# Mutating a nanobody against catfish CARD8

The target was caspase recruitment domain-containing protein 8 isoform X5 from Silurus asotus, possibly a single domain of it.

Target sequence: MFIYLSAADFVDKHRDILIQKVSSVMEIADGLLSKEMINDELYSTIRAAATSPEKMRILYTNCLTFRAVKEEYYTILKKKNPHLVDKLENGSSNA

Starting nanobody, numbered sequentially along the chain: QVQLQESGGGLVQAGGSLRLSCAKSGRTDSIFAMGWFRQAPGKEREFVAAIKWLSGSTNYADSVKGRFTILRDKGMNTAYLQMNSLEPEDTAVYYCAALEGNGWDLSDAPFWGQGTQVTVSS

Folding the sequences together gives this model.
Amino acid sequence: MFIYLSAADFVDKHRDILIQKVSSVMEIADGLLSKEMINDELYSTIRAAATSPEKMRILYTNCLTFRAVKEEYYTILKKKNPHLVDKLENGSSNA
Amino acid sequence: QVQLQESGGGLVQAGGSLRLSCAKSGRTDSIFAMGWFRQAPGKEREFVAAIKWLSGSTNYADSVKGRFTILRDKGMNTAYLQMNSLEPEDTAVYYCAALEGNGWDLSDAPFWGQGTQVTVSS
């Protein structure tokens, strides 16, 4: 069984785990801002949230409805959290 | 699929203003950038302006900077081109285009409107 996830499918499939495990949320927001994918208002809203899971929920609700943002988010995740991404992808490749 | 419909074209005297609209419909959540191109008779289609949907970041051709403003209304699924200080050289068919990716190169965009005529008389 050879099913390959797109970047968009990966970040959608693993939403709950990523919300719980990713602590470097402002690094993700920095990357999106630098590529002009979000504006200063949304960036500040993410920064103001009290906890990493809250920041991640804002990201998923407000940004990660667009395929282009999902692709960039995946790129940043793979760069900043390579072991988490590898673990989750290896599990998916056995499915 | 995504469909784009332009409106707001017409005849206007030099120095005047028009606002073009481009409404997107269908599966619009995939669209991350929208923009405008124009084509005058006998000329190649040229870039006018583009806007990134979520951030609102804009890019303009040098020939229209300071005169044209691109805007979007996320609730209306519509991009606008406010054209001020119009010149006869702005006369063209204006086309709306949309991209799914994060970029500014709408010349290869997968979605195009059918165009709306803008005529600027002297």

All structures, and every verdict on whether binding rose, fell or held, were computed rather than measured.

## Trial 1: D29N+L54G

The binder's Asp29, in CDR1, grazed target Thr65 and Phe66, while Leu54, in CDR2, packed against Cys63 and Phe66. The pair was predicted to weaken binding. The variant could not be placed reliably on the target. Glycine has no side chain, so lost hydrophobic packing was a plausible cause.

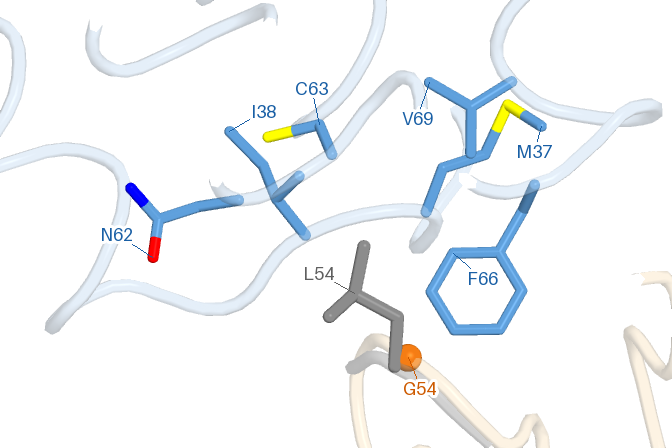
L54G overlaid on the earlier pose near target Cys63 and Phe66, with the old side chain gray, the new residue orange and the target blue. Throughout, dashed lines are the polar contacts of just the one model drawn; the text counts only contacts that most of the models share.

## Trial 2: D29E+E100Y

Both binder positions were peripheral: Asp29 brushed target Thr65 and Phe66, and Glu100, in CDR3, brushed Ala68. This binder underperformed the reference, still the starting design, in the prediction. Its position was uncertain, and such faint original contacts explained little.

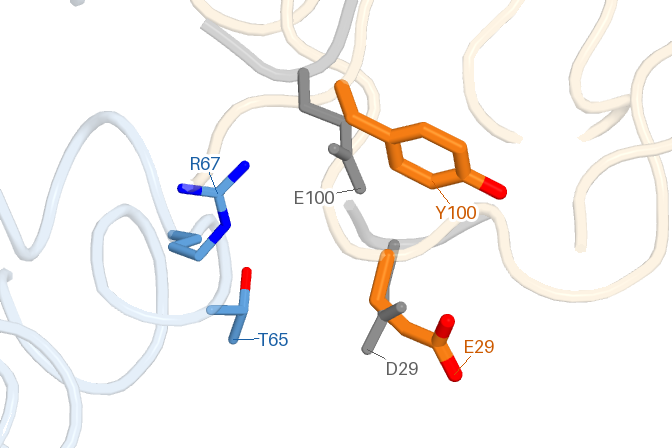
E100Y and D29E overlaid on the earlier pose near target Thr65 and Arg67.

## Trial 3: I31M+L54H+S55I+W104Q

The binder's Leu54 lay against target Cys63 and Phe66, and Ser55 hydrogen-bonded to the Glu36 backbone and packed against Ile38. Ile31 and Trp104 only skimmed target Phe66 and Glu36, respectively. The variant lost predicted affinity, and no dependable complex emerged. Histidine brought polarity to a greasy patch and isoleucine lacks serine's hydroxyl; either could have hurt.

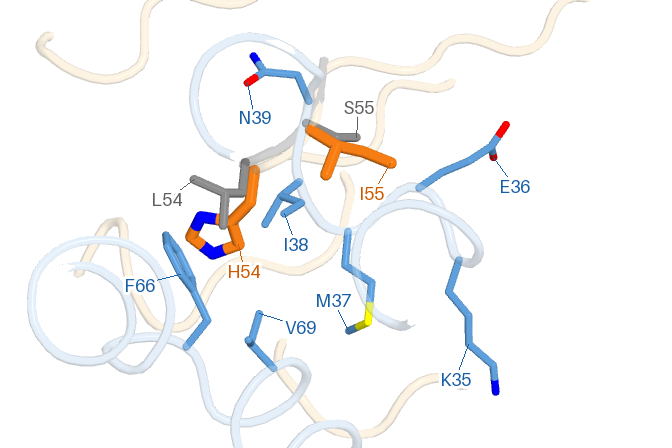
S55I and L54H overlaid on the earlier pose near target Glu36, Ile38 and Phe66.

## Trial 4: E100D+N102R

In CDR3, Glu100 grazed target Ala68, while Asn102 hydrogen-bonded to the backbone of target Lys35 and rested on Met37. These mutations were expected to make binding weaker. The binding mode was unresolved. A long, positive arginine may have been a poor substitute for a compact amide beside a lysine.

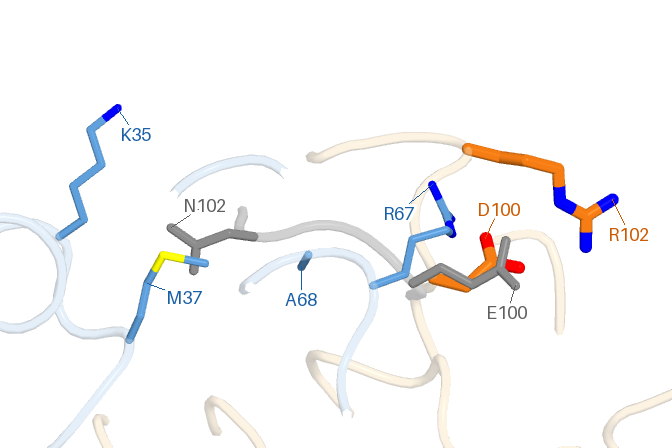
N102R and E100D overlaid on the earlier pose near target Lys35, Met37 and Ala68.

## Trial 5: F32P+E100L

Phe32, in CDR1, nestled among target Met37, Phe66, Ala68 and Val69, whereas the binder's Glu100 just reached Ala68. The modelled binder fell behind the reference and had no clear placement. Proline probably could not fill the aromatic ring's space, and it also constrains the backbone.

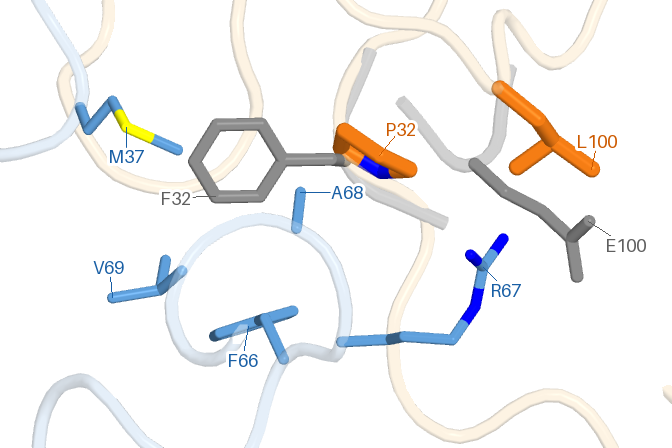
F32P and E100L overlaid on the earlier pose near target Met37, Phe66, Ala68 and Val69.

## Trial 6: K52I+G101M

Lys52, in CDR2, formed a salt bridge with target Glu36, packed against it and hydrogen-bonded to the Lys35 backbone. The binder's Gly101 lightly touched target Ala68. Computed affinity fell, and the new contacts could not be established. Isoleucine's side chain can make neither polar interaction, a likely cost.

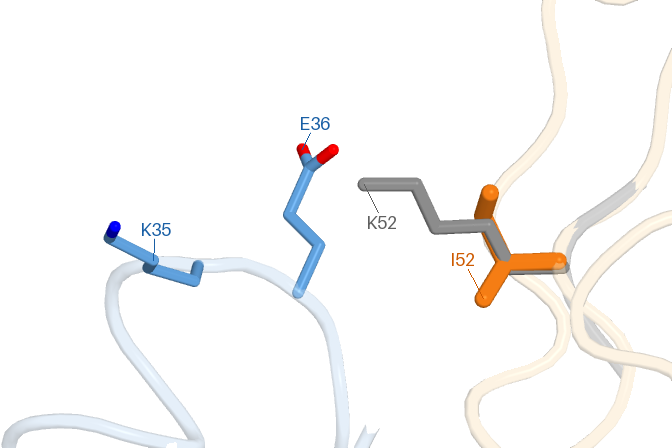
K52I overlaid on the earlier pose beside target Lys35 and Glu36.

## Trial 7: F32R+E100D

These mutations replaced the binder's Phe32, seated among target Met37, Phe66, Ala68 and Val69, and Glu100, at the fringe near Ala68. Weaker binding was predicted, with no trustworthy pose. Burying arginine's charge among nonpolar residues was the likelier problem, although it was not tested alone.

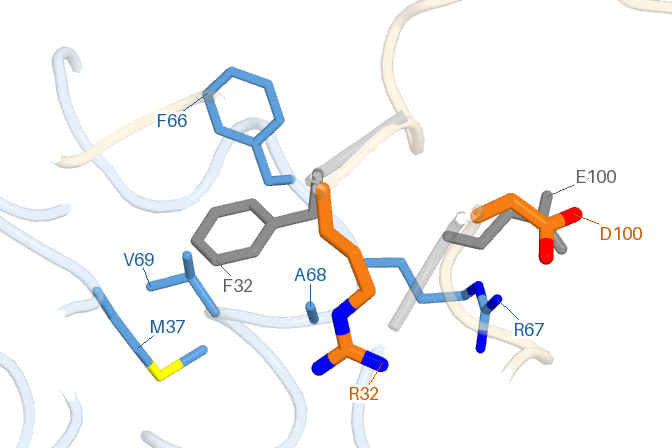
F32R and E100D overlaid on the earlier pose near target Met37, Phe66, Ala68 and Val69.

## Trial 8: S55R+S57N

In CDR2, Ser55 bonded to the backbone of target Glu36 and leaned on Ile38, while Ser57 skimmed Glu36. The binder bearing both mutations underperformed the reference computationally, and its orientation was unclear. Arginine might seem a natural partner for glutamate, but it may have been too large for a site so near the target's backbone.

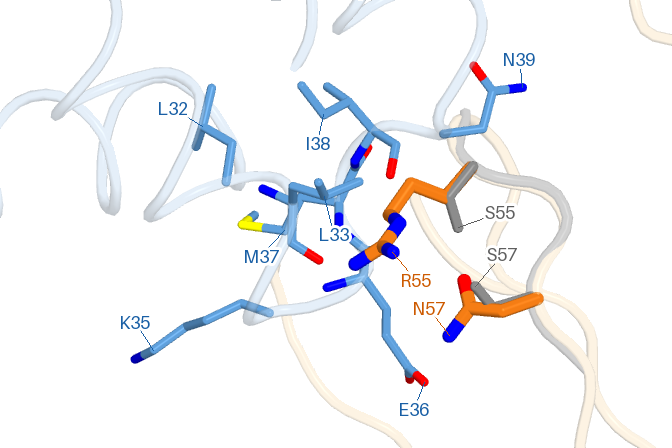
S55R and S57N overlaid on the earlier pose along target Glu36, Ile38 and Asn39.

## Trial 9: A33V+L54F+E100Q+P110A

Of these binder residues, Leu54 packed against target Cys63 and Phe66, Glu100 grazed Ala68, and Ala33 and Pro110 made no lasting contact. The variant lost modelled affinity and could not be positioned with confidence. Phenylalanine kept position 54 hydrophobic but perhaps had the wrong shape.

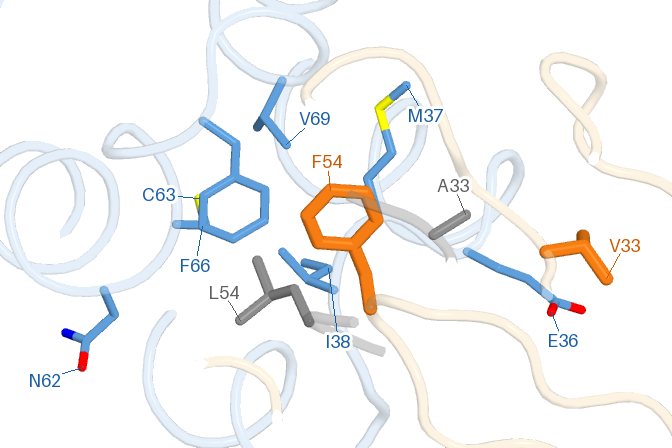
L54F and A33V, with target Ile38, Cys63 and Phe66.

## Trial 10: W53L+L54F+G103S+S107E

The binder's Trp53, in CDR2, rested on target Phe66, and Leu54 on Cys63 and Phe66. Gly103 and Ser107, in CDR3, had no consistent partners. Together the mutations were expected to weaken binding. The complex was again poorly defined. Sharing L54F with the previous trial cast suspicion on that mutation without isolating it.

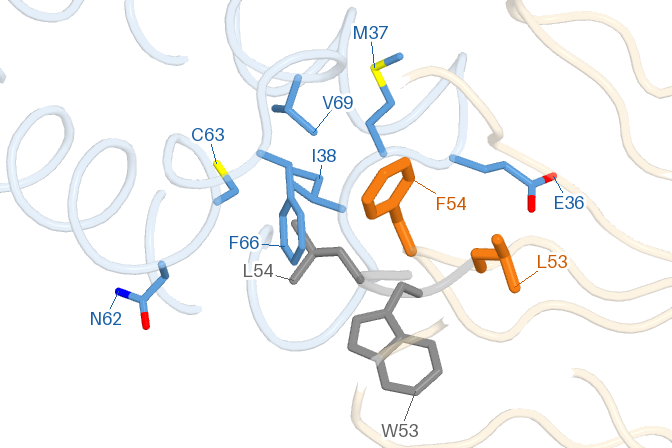
L54F and W53L, with target Ile38, Cys63 and Phe66.

## Trial 11: R27L+W53L

Arg27, in CDR1, made no persistent target contact, while the binder's Trp53 lay against target Phe66. This binder far outperformed the reference in the prediction and replaced it, so both mutations were carried forward.

Leu53 still packed against Phe66, and the framework's Met76 now joined it. Leu27 stayed clear of the target. The smaller side chain at 53 may have let the binder settle more closely around Phe66, though neither mutation was tested alone. W53L had also appeared in trial 10, a reminder that an unfavorable combination need not condemn each member.

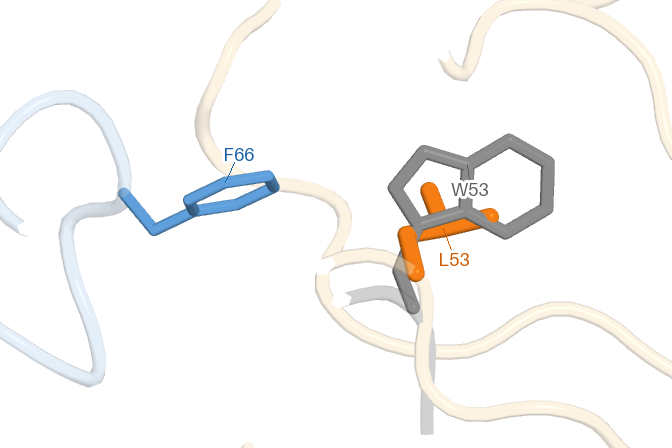
W53L beside target Phe66.

## Trial 12: D29E+L54V

In the new reference, the binder's Leu54 reached target Ile38 and Leu42 as well as Cys63 and Phe66. Asp29 brushed Thr65, Phe66 and Arg67. Predicted affinity dropped sharply, leaving no reliable arrangement. Valine is shorter and branches nearer the backbone, so it may not have spanned this patch.

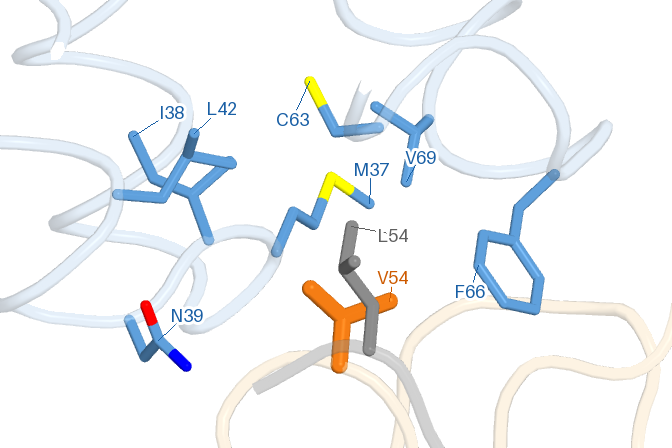
L54V among target Ile38, Leu42, Cys63 and Phe66.

## Trial 13: D29G+I31L+F32Y+L54Y

The binder's Phe32 and Leu54 occupied the two hydrophobic patches flanking target Phe66. Asp29 skimmed target Thr65, Phe66 and Arg67, and Ile31 skimmed Phe66. Much weaker binding was expected, and the pose was uncertain. Two tyrosines added bulk and hydroxyls to nonpolar sites, which plausibly disturbed both.

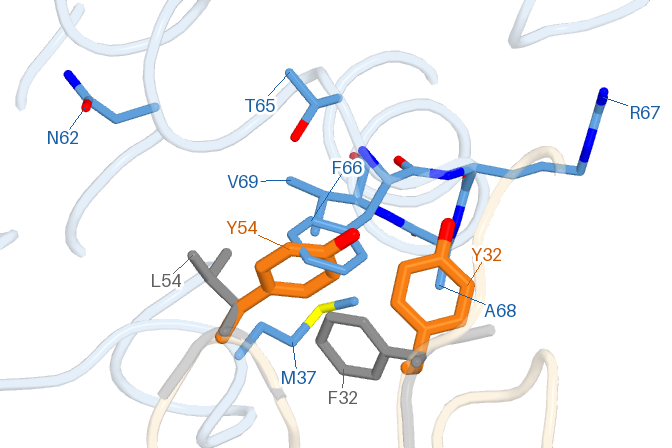
L54Y and F32Y overlaid on the earlier pose near target Met37, Phe66 and Val69.

## Trial 14: G101T+D108G

Neither Gly101 nor Asp108, both in CDR3, held a steady contact with the target in the reference. The modelled binder outperformed that design and became the reference, keeping both mutations. Thr101 only grazed target Ala68, and Gly108 had no regular partner. These contacts did not explain the gain; a shift in the loop's preferred shape was one possibility.

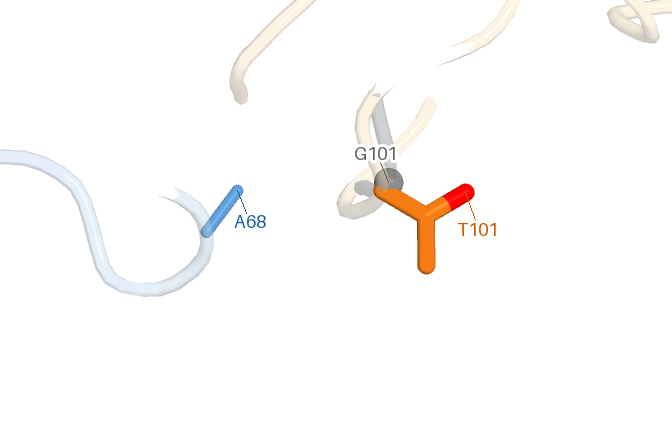
G101T near target Ala68.

## Trial 15: S57K+E100G

The binder's Ser57 and Glu100 made only glancing contacts, with target Glu36 and Ala68 respectively. The variant lost a great deal of computed affinity and had no well-defined placement. The old contacts did not account for so large a loss, but offering Glu36 another lysine evidently did not rescue the pair.

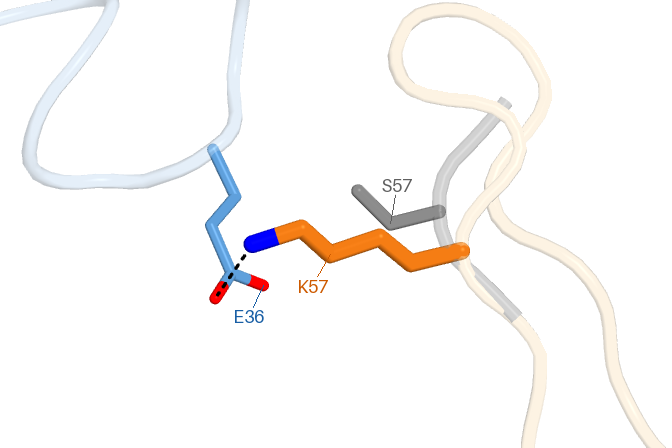
S57K near target Glu36.

## Trial 16: D29N+F32Y

By now the binder's Asp29 shared a backbone-to-backbone hydrogen bond with target Arg67, and Phe32 still sat among Met37, Phe66, Ala68 and Val69. The mutations were predicted to make binding far weaker.

Tyr32 kept those neighbors and added a hydrogen bond to the Met37 backbone. However, Asn29 merely brushed target Thr65, Phe66 and Arg67, and the binder's Leu54 lost Ile38 and Leu42. Accommodating the hydroxyl may have shifted the binder, gaining one bond at the expense of other contacts, though D29N could also have contributed.

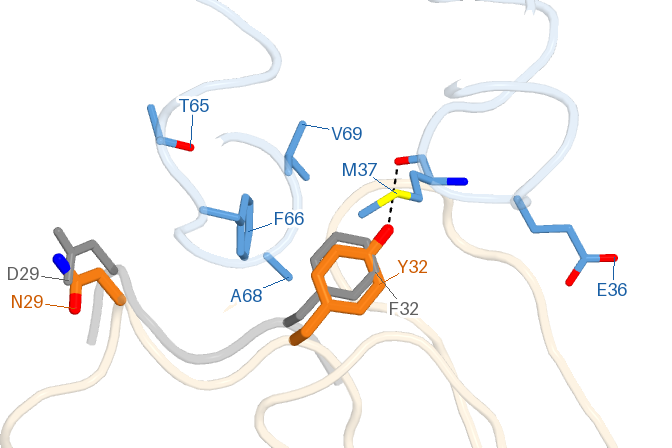
F32Y and D29N, with target Met37, Thr65, Phe66 and Val69.

## Trial 17: F32W+S55Y

The binder's Phe32 filled its usual hydrophobic site. Ser55 lay against target Met37 and Ile38, hydrogen-bonding to the Glu36 backbone and, through its own backbone, to Asn39. This binder fell far below the reference in the prediction, with no credible pose. Both replacements were larger and probably crowded closely fitted sites.

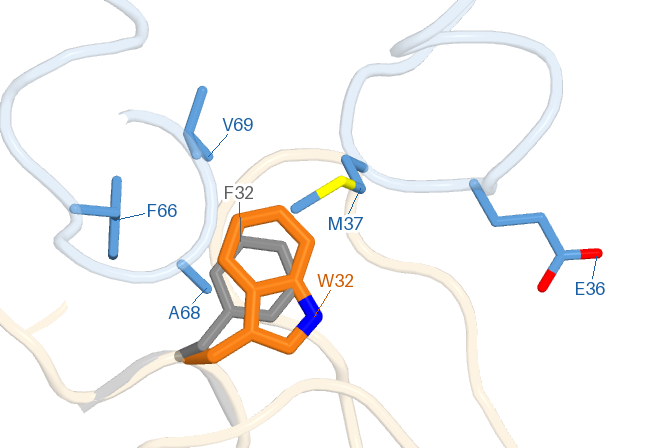
F32W overlaid on the earlier pose among target Met37, Phe66, Ala68 and Val69.

## Trial 18: L27R+S30L+A33I+E100D

In CDR1, Leu27 and Ala33 lacked stable target contacts and Ser30 grazed target Arg67. The binder's Glu100 brushed Ala68. The variant gained predicted affinity and became the reference, with all four mutations retained.

Leu30 now packed against Arg67, plausibly using the nonpolar stretch of that side chain, though its contribution was not isolated. Asp100 still only grazed Ala68, and Arg27 and Ile33 made no lasting contact. Restoring Arg27 suggested that W53L had mattered more in trial 11, while the presence of E100D pointed toward its partners as the liabilities in trials 4 and 7.

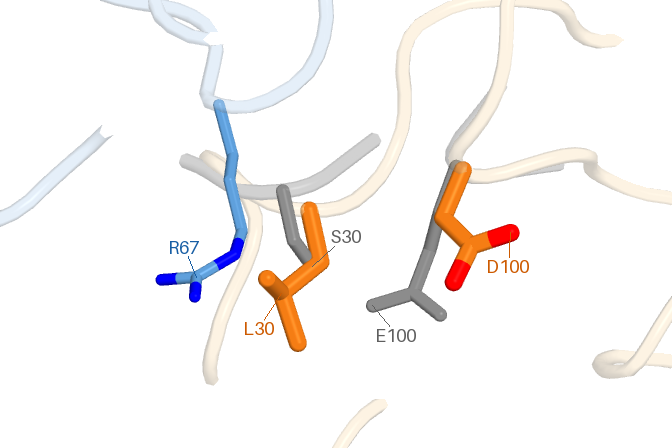
E100D and S30L, with target Arg67.

## The final design

The best design overall came from trial 18 and differed from the start by S30L+A33I+W53L+E100D+G101T+D108G. It was predicted to bind far better than the start, through a confidently modelled interface.

Final sequence: QVQLQESGGGLVQAGGSLRLSCAKSGRTDLIFIMGWFRQAPGKEREFVAAIKLLSGSTNYADSVKGRFTILRDKGMNTAYLQMNSLEPEDTAVYYCAALDTNGWDLSGAPFWGQGTQVTVSS

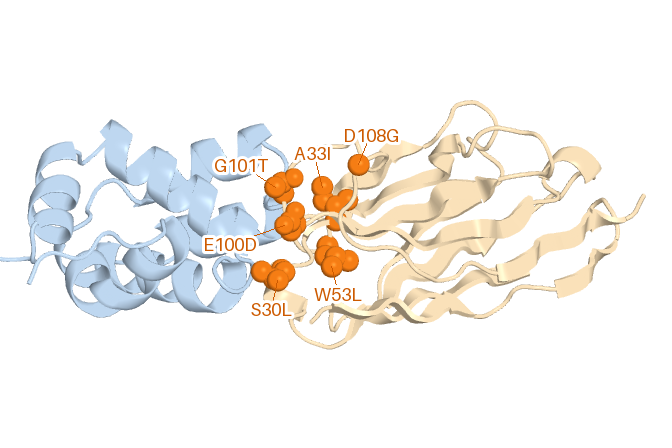
The final complex, with the target pale blue, the binder pale orange and side chains that differ from the start as orange spheres.

## What this target wants from a binder

The predictions favored closely fitted hydrophobic side chains around target Phe66. Binder Phe32 covered Met37, Phe66, Ala68 and Val69, while Leu54 covered Ile38, Leu42, Cys63 and Phe66. Leu53 and Met76 completed the packing around Phe66. Beside them, Leu30 rested on target Arg67, to which Asp29 made a backbone hydrogen bond.

Along target residues 35 to 39, the predictions favored polar partners: Lys52 for the Glu36 salt bridge, Lys52 and Asn102 for the Lys35 backbone, and small serines at 55 and 57 against Glu36 and its neighbors.

The models argued against shrinking, enlarging or adding polarity at binder positions 32 and 54, placing bulk at 55, and replacing Asp29, Lys52 or Asn102. Every variant that did so fared worse, although each carried several mutations, so individual blame remained an inference. The predicted gains came from preserving these anchors and adjusting the residues around them.